# Substitutions in an antibody against yeast mitochondrial acyl carrier protein

The starting design is an antibody Fv that sits, mainly through its light chain, against the carrier domain of mitochondrial acyl carrier protein from Saccharomyces cerevisiae. All complexes here are models, so every binding outcome is a prediction rather than a measurement.

Target: DQVSQRVIDVIKAFDKNSPNIANKQISSDTQFHKDLGLDSLDTVELLVAIEEEFDIEIPDKVADELRSVGETVDYIASNP

Starting design: VH: QVQLQESGPGLVAPSQSLSITCTVSGFSLTSHNVNWVRQPPGKGLEWLGMILKDGNTNYNSALKSRLSISKDNSKSQVFLKMNSLHTDDTARYYCARMEENYLDYWGQGTTVTVSS VL: DIVLTQSPASLSASVGETVTITCRASGNVFAVLAWYQQKQGKSPQLLVYYADDLEDGVPSRFSGSGSGTQYSLKINSLQPDDFGSYYCQHMLMPSTFGGGTKLEIK

A model of the two together, with the target as the first chain:
Amino acid sequence: DQVSQRVIDVIKAFDKNSPNIANKQISSDTQFHKDLGLDSLDTVELLVAIEEEFDIEIPDKVADELRSVGETVDYIASNP
Amino acid sequence: QVQLQESGPGLVAPSQSLSITCTVSGFSLTSHNVNWVRQPPGKGLEWLGMILKDGNTNYNSALKSRLSISKDNSKSQVFLKMNSLHTDDTARYYCARMEENYLDYWGQGTTVTVSS
Amino acid sequence: DIVLTQSPASLSASVGETVTITCRASGNVFAVLAWYQQKQGKSPQLLVYYADDLEDGVPSRFSGSGSGTQYSLKINSLQPDDFGSYYCQHMLMPSTFGGGTKLEIK
């Protein structure tokens, strides 16, 4: 859907001190650390980029729960 | 001091419409979202919907076709309207301020009875 | 829509006991879960937000925990003032409340 594609596009554009992920197949099951090799700092920076794309704020407590593409999409779609 | 106060009609006949006003003080409707919650006698809490500080709304899925939430920022008032009332809509109706993702201040509620 | 199932629906306990109330979500609520206390004839009052953060003024004998789909509220050393009803709520849209737990003091 539209939210999923926008999240995937942000992830593919993200290339900050991380392995090149532009060629990887990204799905809802894709995990930031396990599948994309993002460390804690990378993940924080990715979530900041997602916040900017959707003009939202992700509380730190929620950010700790967002470990996959699918979880992130689910949160964004349900967040007013 | 943050306060919310509901004002409603008390008794309403079935098939008519319900209108309740929530008057707030101690905060601005442009800084916080406001939620509506109801509680039938002897039963639990049911979320009805909310109006965001920007004026967008979200509604309970089962009640969406009958509900309308609006506000007047300058009067510090939030309005709940529910059409096509049933006796099942008898409840105490609350408005509550939303801080981030939780309801930190509640009004005292107003009882609405739907009966012939 | 995410359904919250609270258990038990009611319980009786003595002053000084420790009780735990659970709230299970039908889907991930990402710790966007709050607990409220409602005393007879009164409006609900916030106890816990973000699953485990205590609202100012709430006694430290209350604590919340959980993540994902499983959440709990624990009341240590139960006091007479603690009886009433307790509700969990998630604030993903659309929001829902749990069915409630009535706590009666023996």

H: and L: mark the antibody's heavy and light chains, each numbered sequentially. Unprefixed residues belong to the target.

In CDR-L1, L:F30 lies against E65, L66, E71, D74 and Y75. E65 also meets L:A31 and forms a backbone hydrogen bond with framework residue L:G68. In CDR-L2, L:Y50 rests on P59 and K61, while L:D52 and L:D53 form salt bridges with K61. In CDR-L3, L:L92 contacts Y75 and S78, and L:M93 makes a backbone-to-backbone hydrogen bond with S78. L:M93 and H:M50 both touch P80.

Each mutant is compared with the baseline, the best design up to that point.

## F to Y at position L:30

What does adding a hydroxyl to this ring do?

The mutant is predicted to bind more tightly and becomes the baseline. L:Y30 keeps the phenylalanine's contacts and adds a hydrogen bond to D74. A hydroxyl donor suits this acidic patch, which probably explains the gain.

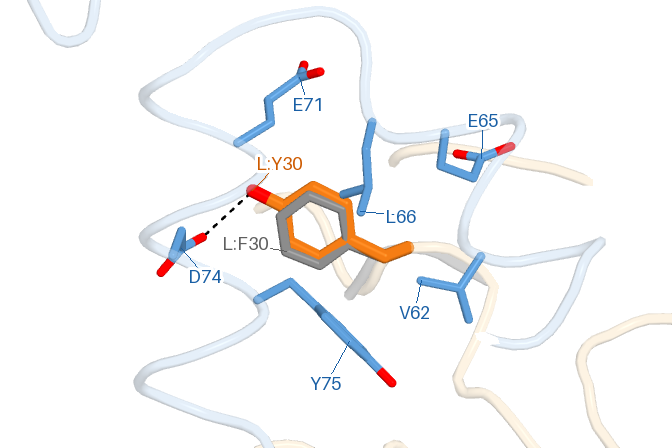
F to Y at L:30 near E65, D74 and Y75, with the old side chain gray, the new one orange and target residues blue. These views use one predicted model apiece and draw its polar contacts as dashes; the text goes by what most predictions agree on, which may be fewer bonds.

## N to G at position H:58, Y to F at position L:30

How does the design fare with both substitutions?

The modelled interaction gets weaker, so the baseline stands. Position H:58, in CDR-H2, has no lasting target contact as either residue. L:F30 keeps its packing but loses the D74 hydrogen bond, the likelier cause given the previous mutant.

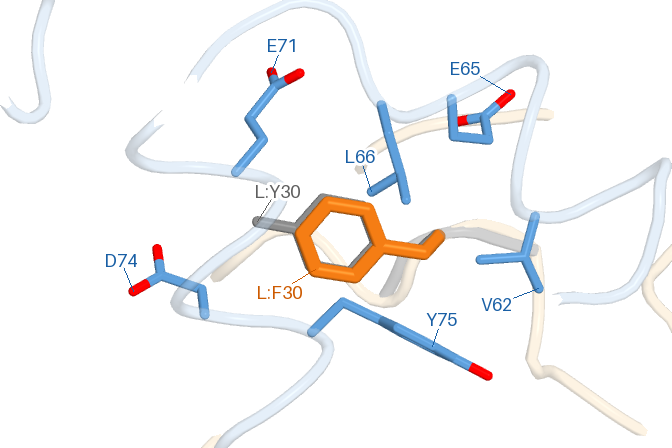
Y to F at L:30 near E65, D74 and Y75.

## Y to F at position L:30, L to I at position L:92

What if that phenylalanine is paired with an isoleucine?

The pair is predicted to weaken binding and is dropped. The D74 hydrogen bond goes again, and L:I92, branching closer to the backbone than leucine, keeps Y75 but loses S78. Either loss could contribute.

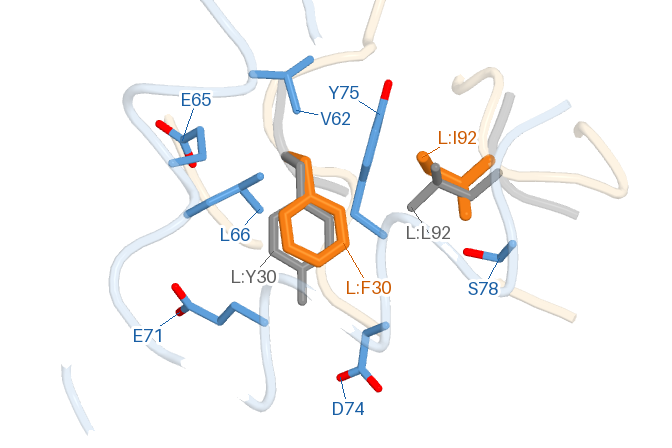
Y to F at L:30 and L to I at L:92, with D74, Y75 and S78.

## Y to N at position L:30, L to S at position L:92

How do small polar residues do here?

This mutant is predicted to bind much more weakly and is set aside. It has no reliable placement on the target, so its contacts are unknown. Both original side chains lay against Y75, and shrinking them plausibly removes too much packing, though their effects cannot be separated.

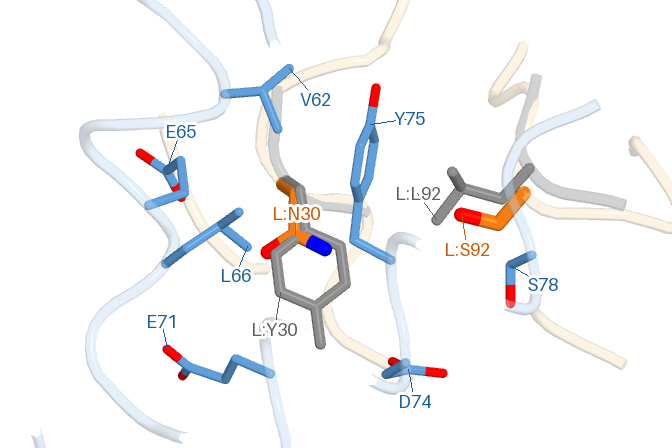
Y to N at L:30 and L to S at L:92, laid onto the earlier design's pose near D74, Y75 and S78.

## Y to V at position L:50

What happens when valine replaces this CDR-L2 ring?

The modelled interaction gets much weaker, and tyrosine stays. L:Y50 rested on P59, whereas valine only grazes P59, K61 and V62, probably for lack of reach. Elsewhere, H:L52 settles on P80 and L:V32 on Y75, but L:Y30 loses Y75 and H:E100 approaches the similarly charged E57.

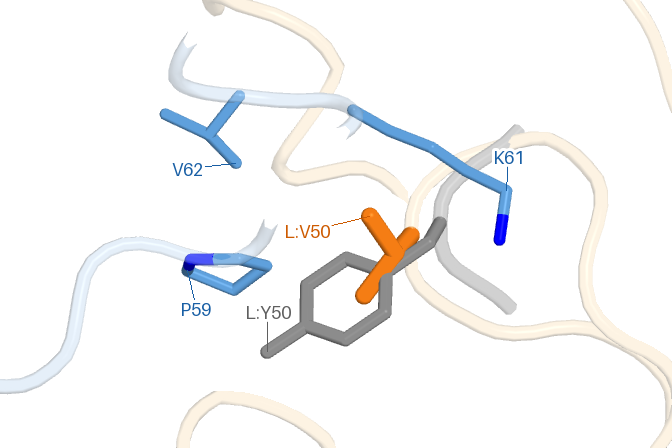
Y to V at L:50 beside P59, K61 and V62.

## L to V at position H:52, L to N at position L:92

What follows from replacing these leucines?

Together the substitutions are predicted to weaken binding greatly, and neither is kept. The model finds no dependable pose. H:L52, in CDR-H2, only brushed P80, while L:L92 lay against Y75 and S78. That makes the polar asparagine a suspect, but the valine may share responsibility.

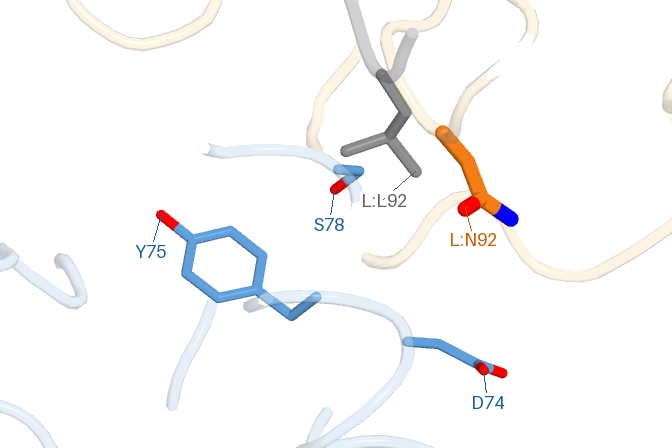
L to N at L:92 beside D74, Y75 and S78.

## Y to R at position L:50

How does a long, positive side chain compare?

The mutant is predicted to bind far more weakly, leaving the baseline unchanged. Its position on the target is uncertain. Arginine gives up the ring that lay on P59 and may bring an unwelcome charge near K61.

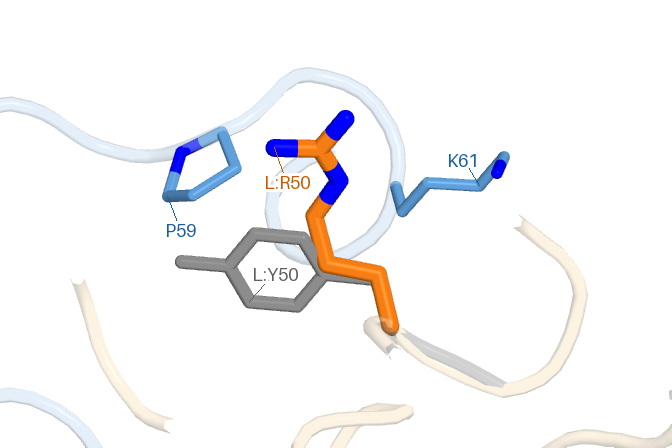
Y to R at L:50, laid onto the earlier design's pose beside P59 and K61.

## N to G at position H:58, N to Q at position H:101

What comes of combining these heavy-chain substitutions?

They are predicted to strengthen binding, and both enter the baseline. In CDR-H3, H:N101 hardly reached N79 and P80, while the longer H:Q101 hydrogen-bonds to Y75 and N79. H:L52 also settles on P80. H:G58 still has no lasting contact, so glutamine offers the more direct explanation, but neither substitution is tested alone.

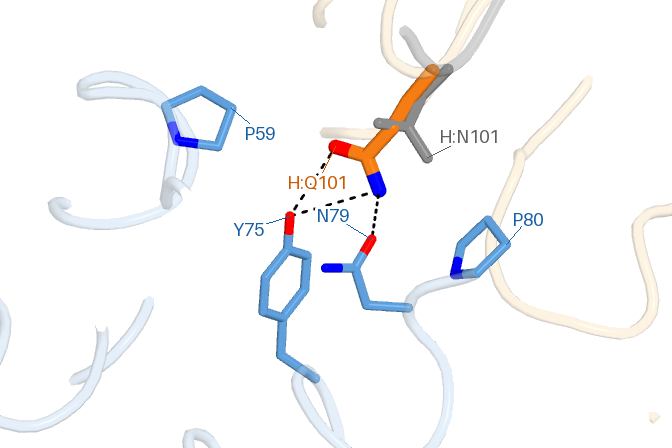
N to Q at H:101 among P59, Y75, N79 and P80.

## V to D at position L:32

What does an acidic residue do at this CDR-L1 position?

The modelled interaction gets much weaker, so valine remains. Both residues only skim V62 and Y75, yet the mutant loses the hydrogen bond from H:Q101 to Y75. A charge beside these largely nonpolar side chains may be costly and may unsettle its neighbours.

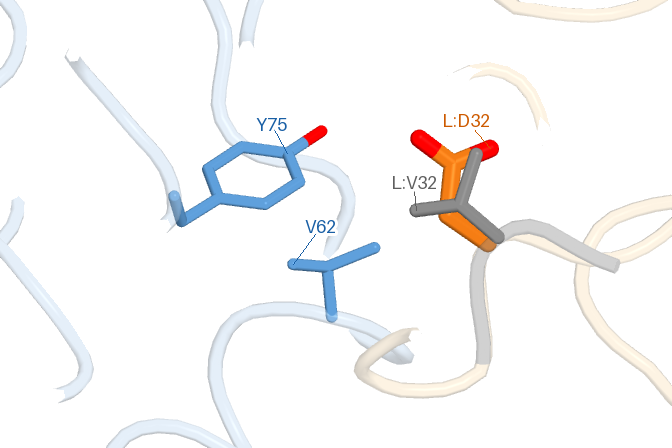
V to D at L:32 beside V62 and Y75.

## Y to R at position L:30

How does arginine compare with tyrosine here?

It is predicted to weaken binding sharply and is not kept. No trustworthy pose emerges. Although E65, E71 and D74 are acidic, positive charge apparently cannot replace a ring that also covers L66 and Y75.

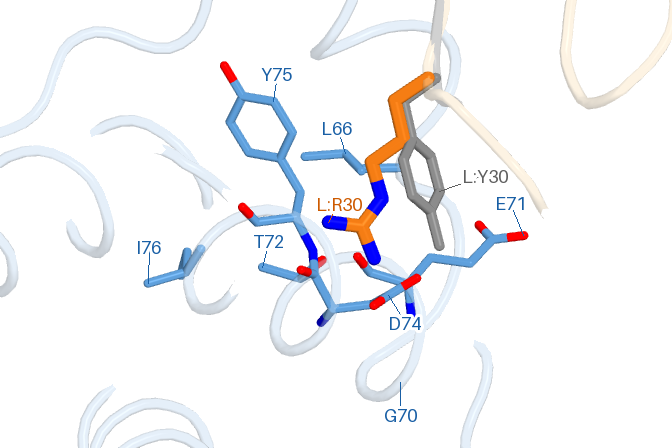
Y to R at L:30, laid onto the earlier design's pose near E71, D74 and Y75.

## Q to E at position H:101, M to G at position L:93

How do these substitutions in CDR-H3 and CDR-L3 play out?

The mutant is predicted to bind much more weakly and is discarded. H:E101 keeps the Y75 hydrogen bond but loses N79, perhaps because a carboxylate cannot donate one. L:G93 retains the backbone bond to S78 but has no side chain to cover P80. Each loss may matter.

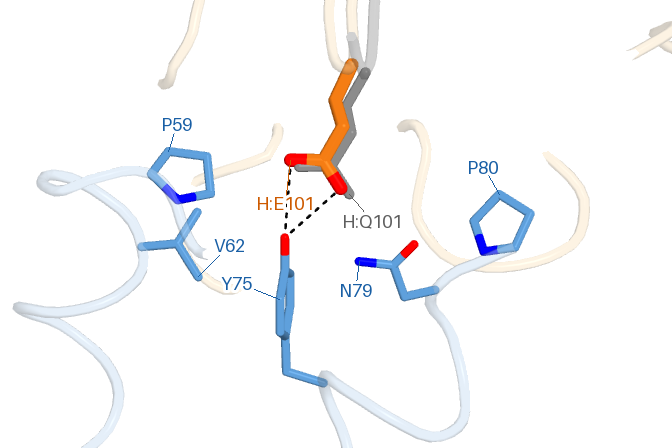
Q to E at H:101 near Y75, N79 and P80.

## L to D at position L:92

What is the effect of aspartate here?

The modelled interaction gets far weaker, and leucine stays. L:D92 still touches S78 but loses Y75. This single substitution suggests a need for nonpolar packing on the Y75 ring, consistent with the earlier serine and asparagine mutants.

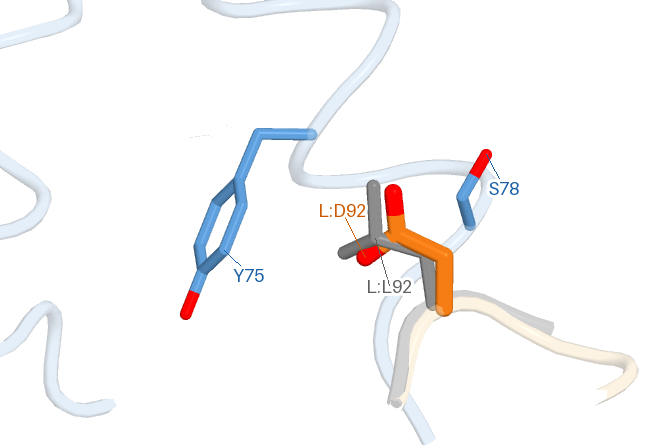
L to D at L:92 beside Y75 and S78.

## Y to I at position L:30

How does a branched hydrocarbon do in place of the ring?

It is predicted to weaken binding greatly, so the baseline holds. The complex cannot be modelled with confidence. Isoleucine lacks both the hydroxyl for D74 and the broad, flat face, suggesting that hydrophobicity alone is insufficient.

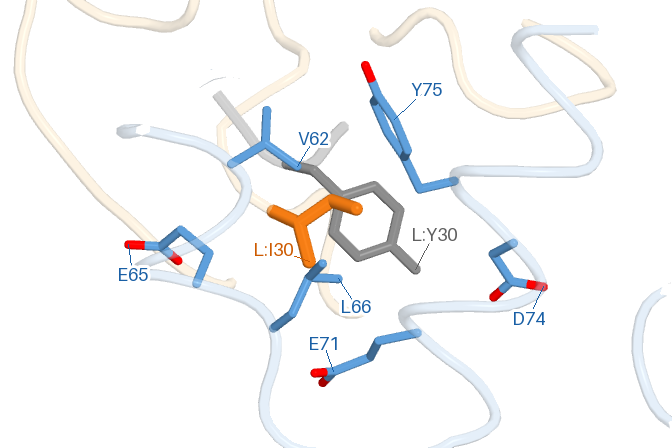
Y to I at L:30 near L66, D74 and Y75.

## Q to R at position H:101

What does arginine do in CDR-H3?

The mutant is predicted to bind more weakly and is not adopted. H:R101 keeps the Y75 and N79 hydrogen bonds, adds bonds to S78, including its backbone, and touches P80. However, L:Y30 and L:L92 both lose Y75, and H:E100 nears the negative E57. Fitting the long side chain seems to cost more than its new bonds return.

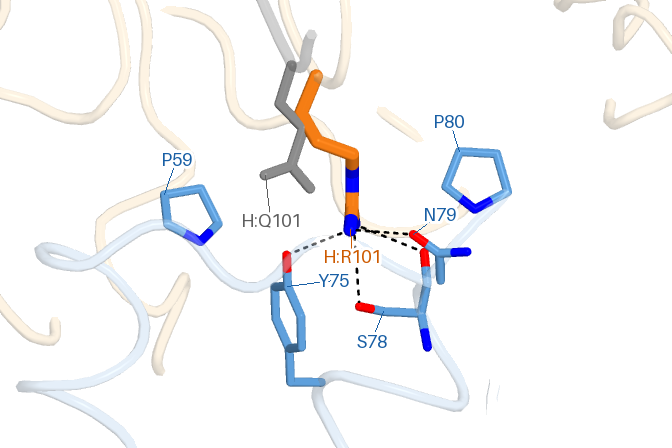
Q to R at H:101 among Y75, S78, N79 and P80.

## Y to H at position L:50

How does a different aromatic ring compare?

The modelled interaction gets weaker, and tyrosine is retained. Both rings lie against P59 and K61, so the contacts do not explain the difference. Histidine costs less than valine or arginine did against their baseline, which fits a preference for a ring.

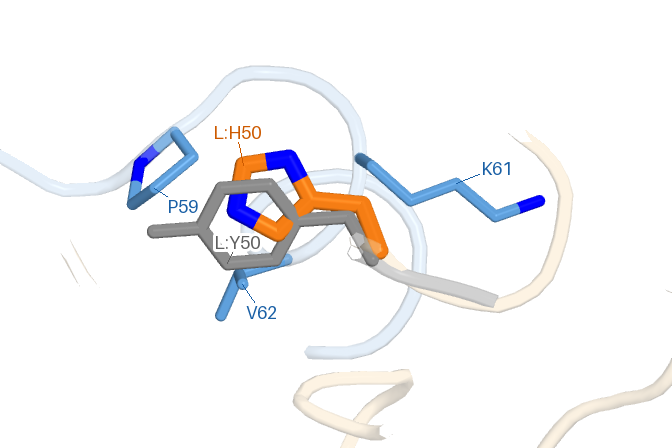
Y to H at L:50 beside P59, K61 and V62.

## Q to H at position H:101

What does histidine do at this position?

It is predicted to strengthen binding, and the mutant becomes the baseline. H:H101 preserves the hydrogen bonds to Y75 and N79 and adds packing on P59. Its compact ring probably gains surface without the disturbance seen with arginine.

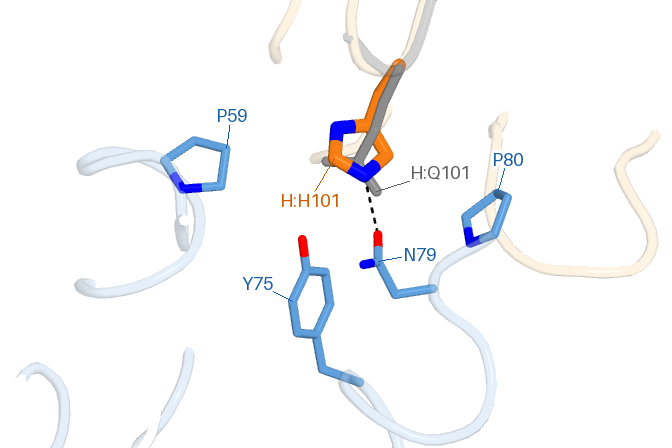
Q to H at H:101 among P59, Y75, N79 and P80.

## Y to R at position L:30

How does this substitution fare with H:H101 present?

The mutant is again predicted to bind much more weakly, and tyrosine stays. As before, no reliable pose is found. Losing the ring and its D74 hydrogen bond appears costly in either background.

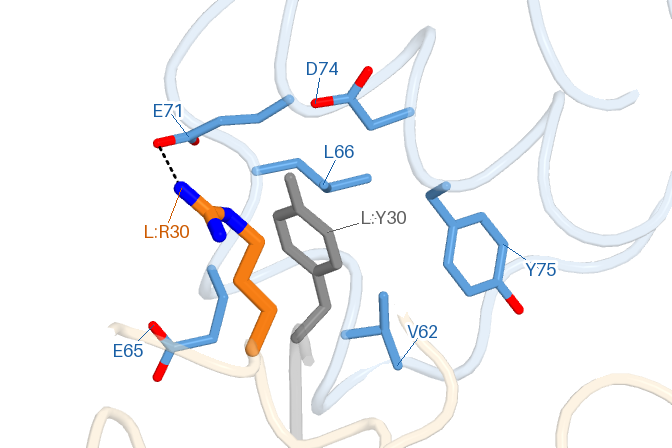
Y to R at L:30 near E65, E71, D74 and Y75.

## The resulting design

The best design carries F to Y at position L:30, N to G at position H:58 and N to H at position H:101. It is predicted to bind much more tightly than the starting design, with a confidently modelled interface.

Final design: VH: QVQLQESGPGLVAPSQSLSITCTVSGFSLTSHNVNWVRQPPGKGLEWLGMILKDGNTGYNSALKSRLSISKDNSKSQVFLKMNSLHTDDTARYYCARMEEHYLDYWGQGTTVTVSS VL: DIVLTQSPASLSASVGETVTITCRASGNVYAVLAWYQQKQGKSPQLLVYYADDLEDGVPSRFSGSGSGTQYSLKINSLQPDDFGSYYCQHMLMPSTFGGGTKLEIK

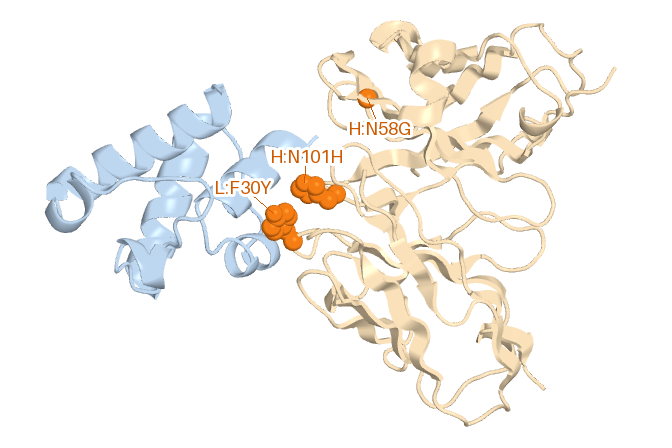
The whole final complex, with the target pale blue, the binder pale orange and side chains that differ from the start as orange spheres.

## What this target wants from a binder

The predictions favor surrounding Y75 with tyrosine at L:30, which also hydrogen-bonds to D74, leucine at L:92, which also reaches S78, and a compact hydrogen-bonding residue at H:101. Histidine does best there, engaging N79 and P59 as well. At L:50 they favor an aromatic ring on P59 and K61, preferably tyrosine.

The modelled interface also keeps L:D52 and L:D53 paired with K61, backbone bonds to E65 and S78, and nonpolar cover for P80 from H:M50, H:L52, H:M98 and L:M93. These features are not tested individually, and the contribution of H:G58 remains unclear.

The predictions argue against nonaromatic residues at L:30 or L:50, aspartate at L:32 or L:92, and arginine at H:101. They favor adding hydrogen bonds while keeping the packing around Y75 intact.